Fitting a two-helix minibinder to a peptidase A2 domain

A surface that mixes oily and charged side chains asks two things of a binder: cover the hydrocarbon closely, and avoid burying a charge without a partner. That was the problem posed by this peptidase A2 domain-containing protein from the Terrabacteria group, where valines, isoleucines and a proline lay among arginines and glutamates. All structures here were computed rather than measured, so every effect on binding is a prediction.

The target sequence: MGTFRQHIEVGSSEAGPFAPVEALVDTGATYTLLPRAVVAPLGVRPREREEFILAGGRMVEREIAIVVVRLDGRTRPTVCVIDDVAPNALLGTVTLEGFGLAVDPVNRRLIPAPKYLA

The starting binder, 94 residues long: NLEEELRVILELLELFLAAVRRFREEMRERFREIREDYEEARRNGDEGRIEDARERLREAIRALRHRIRIDVRMGIIILKALIEVIRELRRHHH

A model of the two together, with the target as the first chain:
Amino acid sequence: MGTFRQHIEVGSSEAGPFAPVEALVDTGATYTLLPRAVVAPLGVRPREREEFILAGGRMVEREIAIVVVRLDGRTRPTVCVIDDVAPNALLGTVTLEGFGLAVDPVNRRLIPAPKYLA
Amino acid sequence: NLEEELRVILELLELFLAAVRRFREEMRERFREIREDYEEARRNGDEGRIEDARERLREAIRALRHRIRIDVRMGIIILKALIEVIRELRRHHH
């Protein structure tokens, strides 16, 4: 289990303002997950509700939002899932792809992702 | 404001399309490697490596199906966001 903490910033636009967030990085997370307490002050529009299946087969709905993440000196938008339960953010692989980053679970750090020709 | 929101969504679209392209190239290389390993294992009569290649193929197909599901969802989210912002911009034009 190669989870580790990564400091990021989150805002509603490229110009900010940005709020600092400590996120867990985990190779099993597809989508970035942000606590409602982080997202609500940003004033972003909820975009979509999605159904997820929890352990035991239960279905839940979660709101989706589009936010801007500042990481590694760059700002880029991402889709995130808004969570009412967990206090900590989770940085997902879809967001990391937007930054051209991958997870090194052995050394517990973000590394540049391989680039491919079109 | 609406113009900033549109800019953010258009950038997200560009990032999404780049990710789709990157995944496509990754999968092309992965399937090529599996095919080459399978054909070599067949030529050598290496039954263990033949089965290894078959398992890698099953895993690659599962990965492709999973990613298609994610990409469809992401595409729909981005499209709906664009439509919403465009509709609001048209109201402000009239």
């Amino acid at each position: 289990m190669g989870t580790f903490r990564q400091h990021i910033e989150v805002g509603s636009s490229e110009a900010g303002p940005f709020a600092p967030v400590e996120a867990l990085v985990d190779t099993g997370a597809t989508y970035t997950l942000l606590p409602r307490a982080v997202v609500a002050p940003l004033g972003v529009r909820p975009r979509e509700r999605e159904e997820f299946i929890l352990a035991g087969g239960r279905m839940v709905e979660r709101e989706i939002a589009i936010v801007v993440v500042r990481l590694d000196g760059r700002t880029r938008p991402t889709v995130c899932v808004i969570d009412d339960v967990a206090p900590n953010a989770l940085l997902g692989t879809v967001t990391l792809e937007g930054f051209g980053l991958a997870v090194d679970p052995v050394n517990r750090r973000l590394i540049p992702a391989p680039k491919y020709l079109a | 404001n609406l113009e900033e929101e549109l800019r953010v969504i258009l950038e997200l679209l560009e990032l999404f399309l780049a990710a789709v392209r990157r995944f496509r190239e990754e999968m092309r290389e992965r399937f090529r490697e599996i095919r080459e390993d399978y054909e070599e294992a067949r030529r050598n009569g290496d039954e263990g490596r033949i089965e290894d290649a078959r398992e890698r193929l099953r895993e690659a197909i599962r990965a492709l199906r999973h990613r298609i599901r994610i990409d469809v969802r992401m595409g729909i989210i981005i499209l709906k966001a664009l439509i919403e912002v465009i509709r609001e911009l048209r109201r402000h034009h009239h």

The binder met the target with two helices. Each step mutated the best binder so far, called the reference, and was judged against it.

The first step changed arginine 21 to glutamate, glutamate 25 to proline and isoleucine 70 to lysine. Arg21 had no steady contact, Glu25 grazed the target's Tyr116, and Ile70 rested on its Thr30 and Tyr31. The model suggested that affinity stayed about where it was, so the reference stood. Lys70 lay against the target's Thr30 and Val94 and formed a salt bridge with its Glu97, perhaps making up for the lost contact with Tyr31.

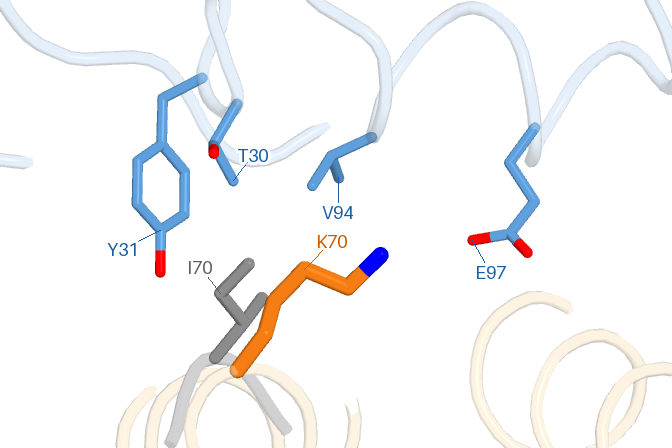
Isoleucine 70 to lysine, with the old side chain in gray, the new one in orange, and the target's Thr30, Tyr31, Val94 and Glu97 in blue. In every panel, a dashed line is a polar contact in that particular model; a bond that most other predictions lack is treated as absent in the text.

Next came leucine 12 to methionine and methionine 74 to tyrosine. Leu12, on the first helix, nestled against the target's Ile66, Pro77 and Thr78, while Met74, on the second, touched its Val79. The variant was predicted to be a weaker binder than the reference. Met12 kept leucine's partners and added Val79, and Tyr74 reached the target's Tyr31 and Val94 and hydrogen-bonded to the Val79 backbone. These extra contacts did not explain the decline, though crowding was a possibility.

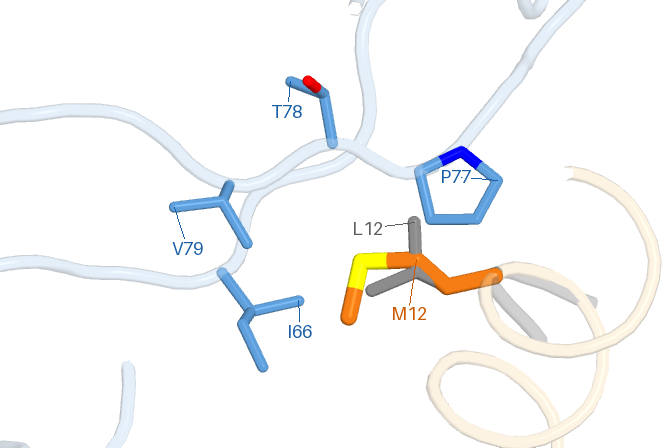
Leucine 12 to methionine, beside the target's Ile66, Pro77, Thr78 and Val79.

Step three combined leucine 12 to isoleucine, arginine 22 to lysine and glutamate 88 to asparagine. Beyond Leu12's packing, this involved Arg22's hydrogen bond to the backbone of the target's Glu97 and Glu88's salt bridge with its Arg45. The combination was computed to reduce affinity sharply, and no reliable placement of the binder emerged. Isoleucine branches closer to the backbone than leucine, and lysine offers fewer hydrogen bond donors than arginine, so either swap could have mattered.

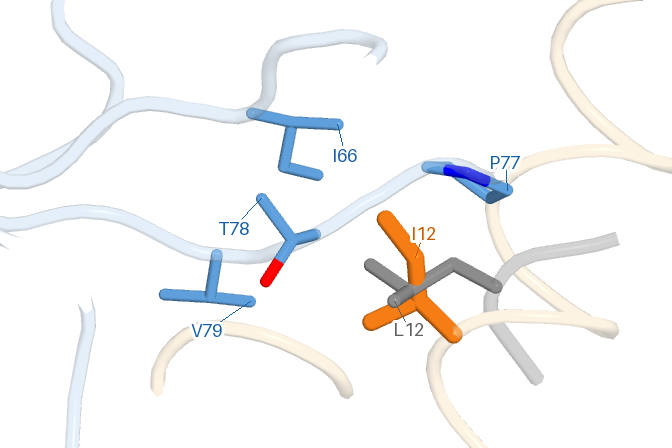
Leucine 12 to isoleucine, with the target's Ile66, Pro77, Thr78 and Val79.

The fourth step changed isoleucine 9 to threonine, leucine 15 to asparagine and glutamate 25 to alanine. Ile9 and Glu25 only brushed the target, whereas Leu15 lay on its Arg76, Pro77 and Gly98. Modeled affinity fell far below the reference, again without a trustworthy arrangement of the complex. Short, polar asparagine may have covered that patch poorly, although its effect could not be separated from the others.

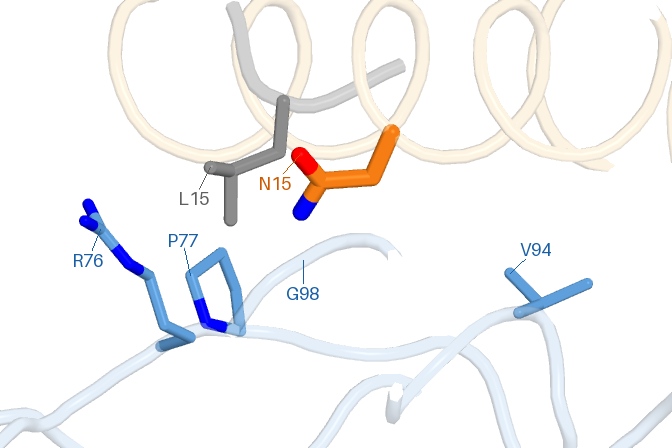
Leucine 15 to asparagine, near the target's Arg76, Pro77, Val94 and Gly98.

Step five took arginine 67 to glutamine and alanine 81 to asparagine. Arg67 had paired with the target's Glu97, and Ala81 sat against its Arg47. This variant was expected to bind more weakly. The binder shifted, with Gln67 giving up the salt bridge and Asn81 meeting the target's Ile66, while the binder's Glu5 lost its links to the target's Arg45 and Arg47. Either the missing charge or the larger residue at 81 could have unsettled it.

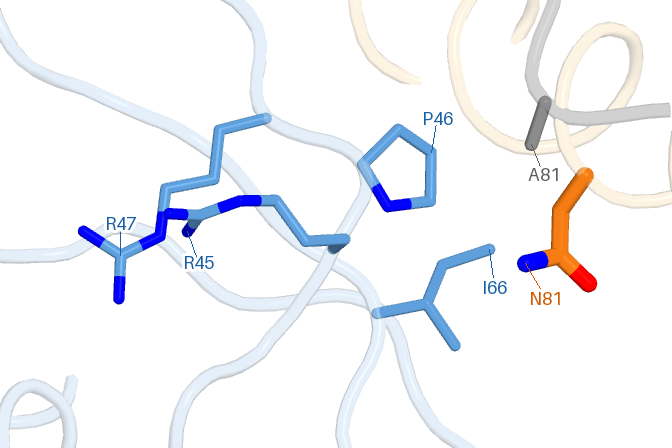
Alanine 81 to asparagine, among the target's Arg45, Pro46, Arg47 and Ile66.

In step six, leucine 2 became isoleucine and glutamate 88 became proline. Both had been near the target's Arg45, Leu2 glancingly and Glu88 through its salt bridge. The pair was roughly neutral for predicted affinity and was not kept. Neither new residue held a steady contact, suggesting that this salt bridge was dispensable, as solvent-exposed ones often are.

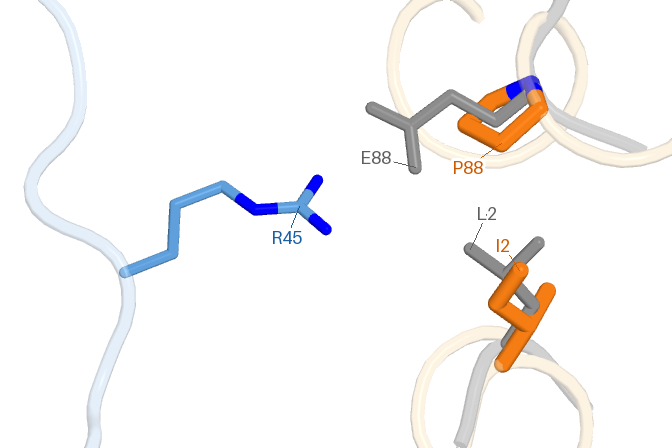
Glutamate 88 to proline and leucine 2 to isoleucine, with the target's Arg45.

The seventh step paired glutamate 11 to isoleucine with alanine 81 to methionine. Glu11 touched the target's Pro77, close to the like charge of its Glu14, and Ala81 faced its Arg47. The model put affinity lower than before. Ile11 kept the proline contact without the repulsion, and Met81 spread across the target's Arg47, Glu48 and Ile66. The binder's Val8 and Ile77 lost packing, however, hinting that the long methionine disturbed the fit.

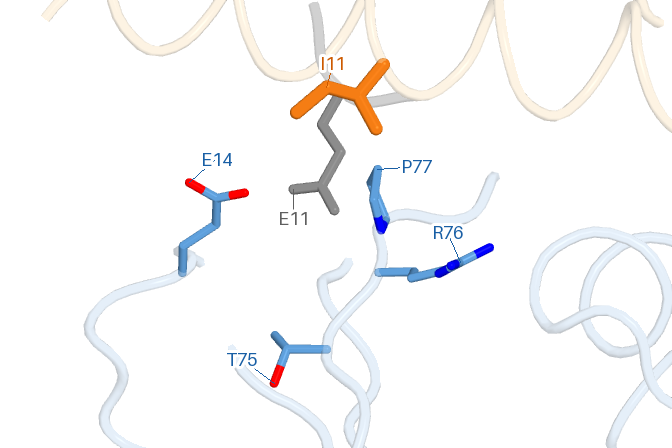
Glutamate 11 to isoleucine, beside the target's Glu14, Thr75, Arg76 and Pro77.

Step eight changed isoleucine 70, which lay on the target's Thr30 and Tyr31, to tryptophan, and glutamate 88, partner of its Arg45, to glutamine. The result was a weaker binder in the prediction. Trp70 kept both contacts and added the target's Val94, while Gln88 only skimmed Arg45. Since Glu88 had already proved replaceable in the model, the rigid bulk of tryptophan was the likelier cause.

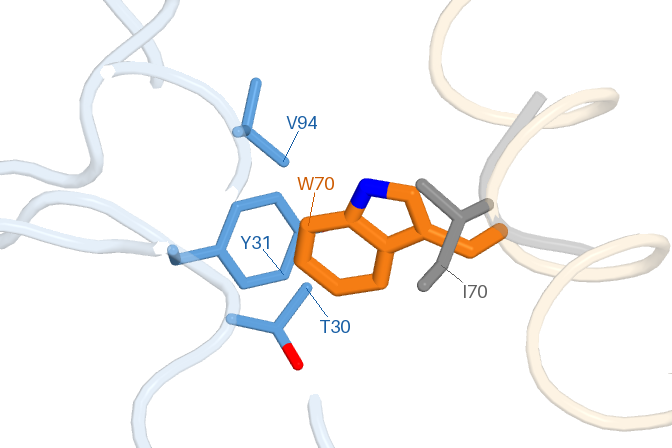
Isoleucine 70 to tryptophan, against the target's Thr30, Tyr31 and Val94.

Step nine brought leucine 12 to alanine, glutamate 25 to glutamine and glutamate 88 to glutamine. Leu12 had packed on the target's Ile66, Pro77 and Thr78, Glu25 had grazed its Tyr116, and Glu88 had paired with its Arg45. The computed loss of affinity was large. Ala12 reached only Pro77, and the glutamines made slight contact. Trimming leucine to a methyl group probably left a hydrophobic hollow unfilled.

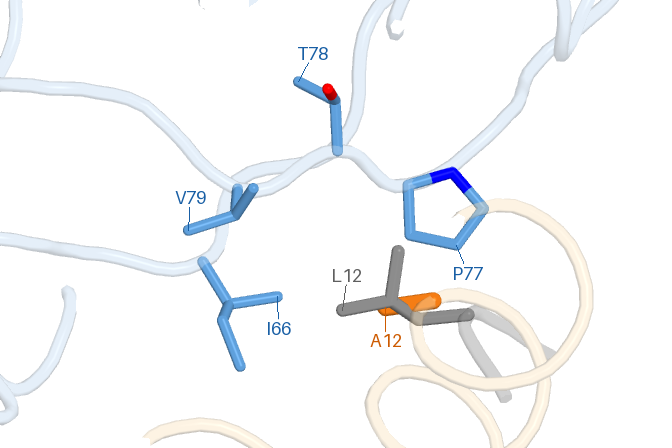
Leucine 12 to alanine, with the target's Ile66, Pro77, Thr78 and Val79.

The tenth step changed arginine 21 to valine, glutamate 25 to methionine and arginine 73 to tyrosine. Of these, only Arg73 had been firmly engaged, in a salt bridge with the target's Glu50. The model left affinity essentially unchanged, and the reference stayed. Tyr73 lay against the target's Tyr31, Glu50 and Ile64, and Met25 touched its Ala118, so new packing may have offset the lost charge pair.

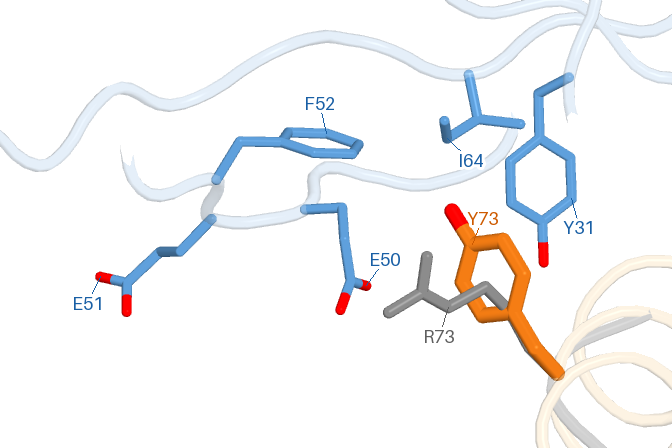
Arginine 73 to tyrosine, near the target's Tyr31, Glu50, Phe52 and Ile64.

Step eleven took methionine 74 to valine and glutamate 84 to glutamine. Met74 had rested on the target's Val79, and Glu84 had formed salt bridges with its Arg45 and Arg47. The variant was predicted to be a stronger binder and became the reference, carrying both mutations forward. Val74 only brushed the target's Tyr31 and Val79, and Gln84 hydrogen-bonded to Arg47. The contacts offered no clear explanation. A compact residue at 74 may have seated more easily, consistent with the tyrosine result, but neither mutation was tried alone.

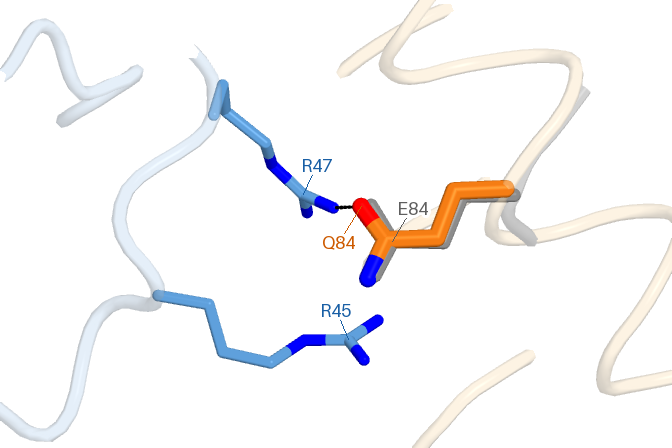
Glutamate 84 to glutamine, facing the target's Arg45 and Arg47.

Step twelve changed alanine 81 to valine and valine 85 to phenylalanine. Ala81 sat on the target's Arg47, and Val85 lightly touched its Arg45 and Arg47. Together the mutations greatly reduced modeled affinity. Val81 contacted the target's Arg47 and Ile66, while Phe85 found no steady partner. Every larger residue tried at 81 had reached Ile66 and belonged to a poorer variant, suggesting little spare room, although each came with another mutation.

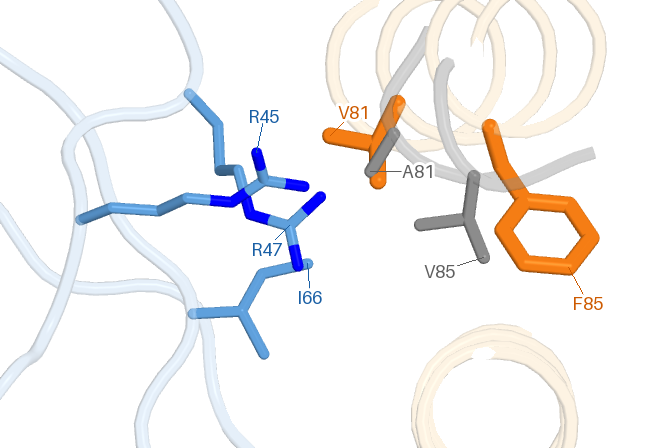
Alanine 81 to valine and valine 85 to phenylalanine, with the target's Arg45, Arg47 and Ile66.

In step thirteen, glutamate 5 became leucine and arginine 22 became phenylalanine. Glu5 had bridged the target's Arg45 and Arg47, and Arg22 had bonded to the backbone of its Glu97. The model suggested far lower affinity and could not place the binder with confidence. Neither hydrophobic side chain could reproduce those polar interactions, so one or both may have served as anchors.

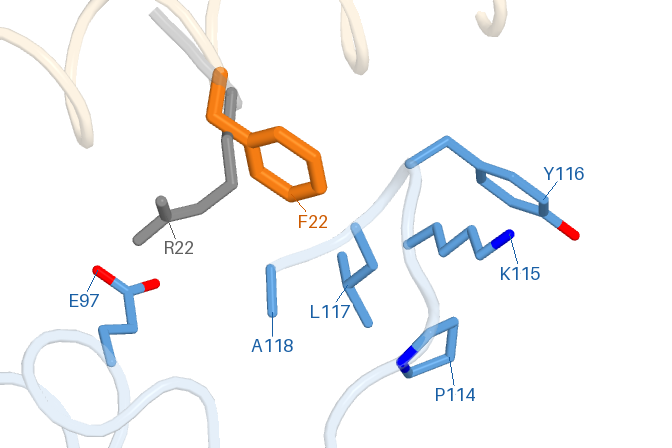
Arginine 22 to phenylalanine, with the variant laid onto the earlier design's pose near the target's Glu97, Lys115 and Tyr116.

Step fourteen combined leucine 12 to alanine, phenylalanine 23 to glutamine and glutamate 26 to asparagine. Leu12 still lay on the target's Ile66, Pro77 and Thr78, Phe23 had no steady contact, and Glu26 grazed its Tyr116. This was predicted to be a much weaker binder. Ala12 again retained only Pro77, and the other new residues held no lasting contact. The repeat with different companions pointed toward the missing leucine.

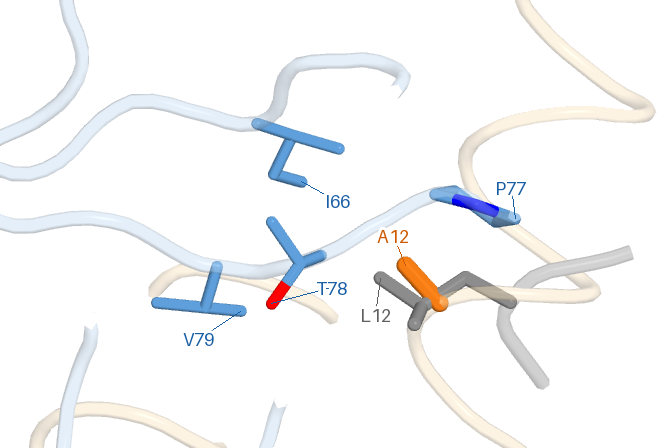
Leucine 12 to alanine, beside the target's Ile66, Pro77, Thr78 and Val79.

The fifteenth step changed leucine 15 to glutamine, isoleucine 70 to leucine and arginine 73 to glutamine. In the current reference, Leu15 lay on the target's Arg76 and Pro77, Ile70 on its Thr30, and Arg73 just reached its Tyr31. The set caused a steep drop in computed affinity. The binder adopted a different pose, with Gln15 off its old patch, Leu70 on the target's Tyr31 and Ile64, and Gln73 hydrogen-bonded to its Arg62. An amide at 15 was again suspect, but the rearrangement obscured individual effects.

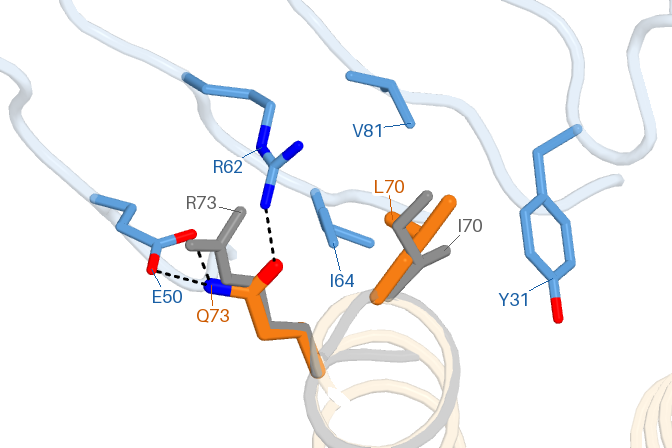
Arginine 73 to glutamine and isoleucine 70 to leucine, with the old binder laid onto the new pose near the target's Tyr31, Arg62 and Ile64.

Step sixteen took glutamate 11 to tryptophan, glutamate 26 to asparagine and isoleucine 76 to glutamine. Glu11 lay by the target's Pro77 and Glu14, Glu26 skimmed its Tyr116, and Ile76 had no steady contact. Modeled affinity stayed about level, so the reference held. Trp11 spread over the target's Glu14, Thr75, Arg76 and Pro77, and Asn26 bonded to the backbone of its Lys115. There was evidently room for a large ring, but the added contacts brought no clear net gain.

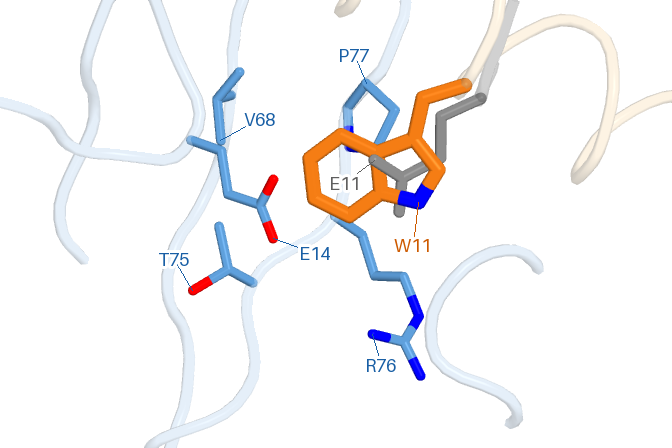
Glutamate 11 to tryptophan, with the target's Glu14, Thr75, Arg76 and Pro77.

Step seventeen changed leucine 15 to histidine, glutamate 33 to histidine and histidine 66 to arginine. Leu15 covered the target's Arg76 and Pro77, Glu33 had no steady partner, and His66 brushed its Thr30. The variant was predicted to bind more strongly and became the reference, with all three mutations kept. His15 lay on Arg76, while His33 and Arg66 made no lasting contact. The binder's Val8 gained the target's Pro77, and its Val74 gained the target's Val94. A flat ring may suit the arginine better than the amides did, though histidine's own contribution was not isolated.

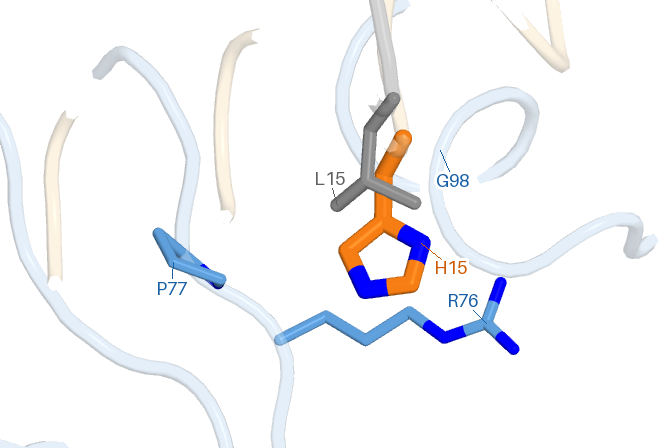
Leucine 15 to histidine, beside the target's Arg76, Pro77 and Gly98.

Step eighteen paired glutamate 11 to tryptophan with leucine 12 to alanine. Both had touched the target's Pro77, with Glu11 also near its Glu14 and Leu12 against its Ile66 and Thr78. The pair strongly reduced predicted affinity. Trp11 again spread widely, now reaching the target's Val68, but Ala12 held only Pro77. Because tryptophan had been tolerated earlier, losing leucine was the likely cause, and extra surface next door did not compensate.

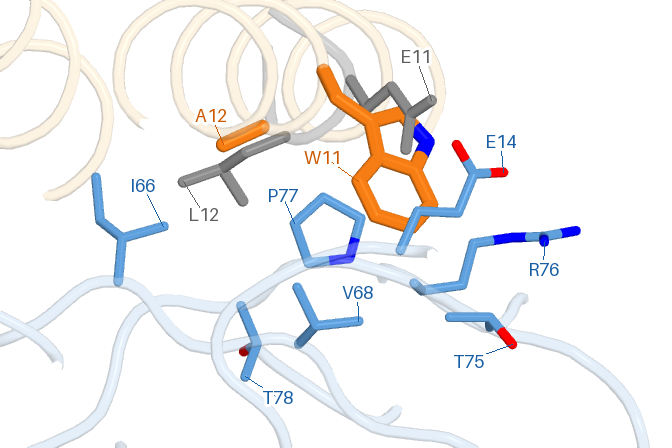
Glutamate 11 to tryptophan and leucine 12 to alanine, with the target's Glu14, Ile66, Val68, Pro77 and Thr78.

The best design overall came from step seventeen. It carried His15, His33, Arg66, Val74 and Gln84, had a confidently modeled interface, and was predicted to bind better than the start.

Its sequence: NLEEELRVILELLEHFLAAVRRFREEMRERFRHIREDYEEARRNGDEGRIEDARERLREAIRALRRRIRIDVRVGIIILKALIQVIRELRRHHH

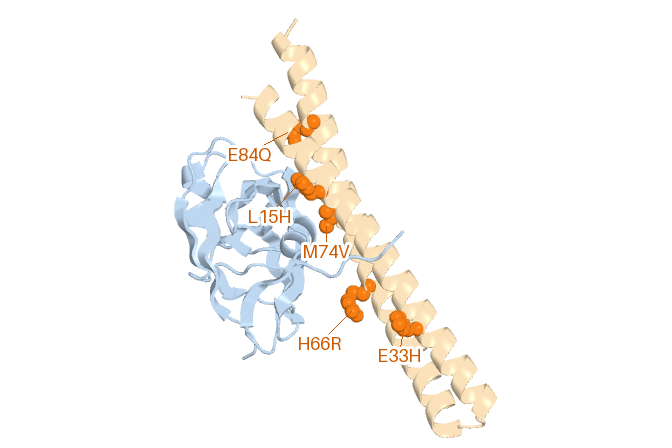
The final complex, with the target in pale blue, the binder in pale orange and the side chains that differ from the start as orange spheres.

On this target, the predictions most clearly favored leucine at binder position 12, against the target's Ile66, Pro77 and Thr78. Every variant replacing it fared worse, though none changed it alone. The binder's Val8 and Ile77 supplied further hydrophobic packing. The predictions also favored small residues on the second helix, alanine at 81 against the target's Arg47 and valine at 74 by its Val94, and histidine or leucine at 15 over its Arg76.

Among polar contacts, the predictions supported keeping the binder's Glu5 by the target's Arg45 and Arg47, and its Arg22 and Arg67 by the target's Glu97. Charge appeared optional at binder positions 73, 84 and 88. What they argued against, always from combined mutations, was shrinking position 12, enlarging 81, putting an amide at 15, or crowding 70 and 74 with large aromatic rings.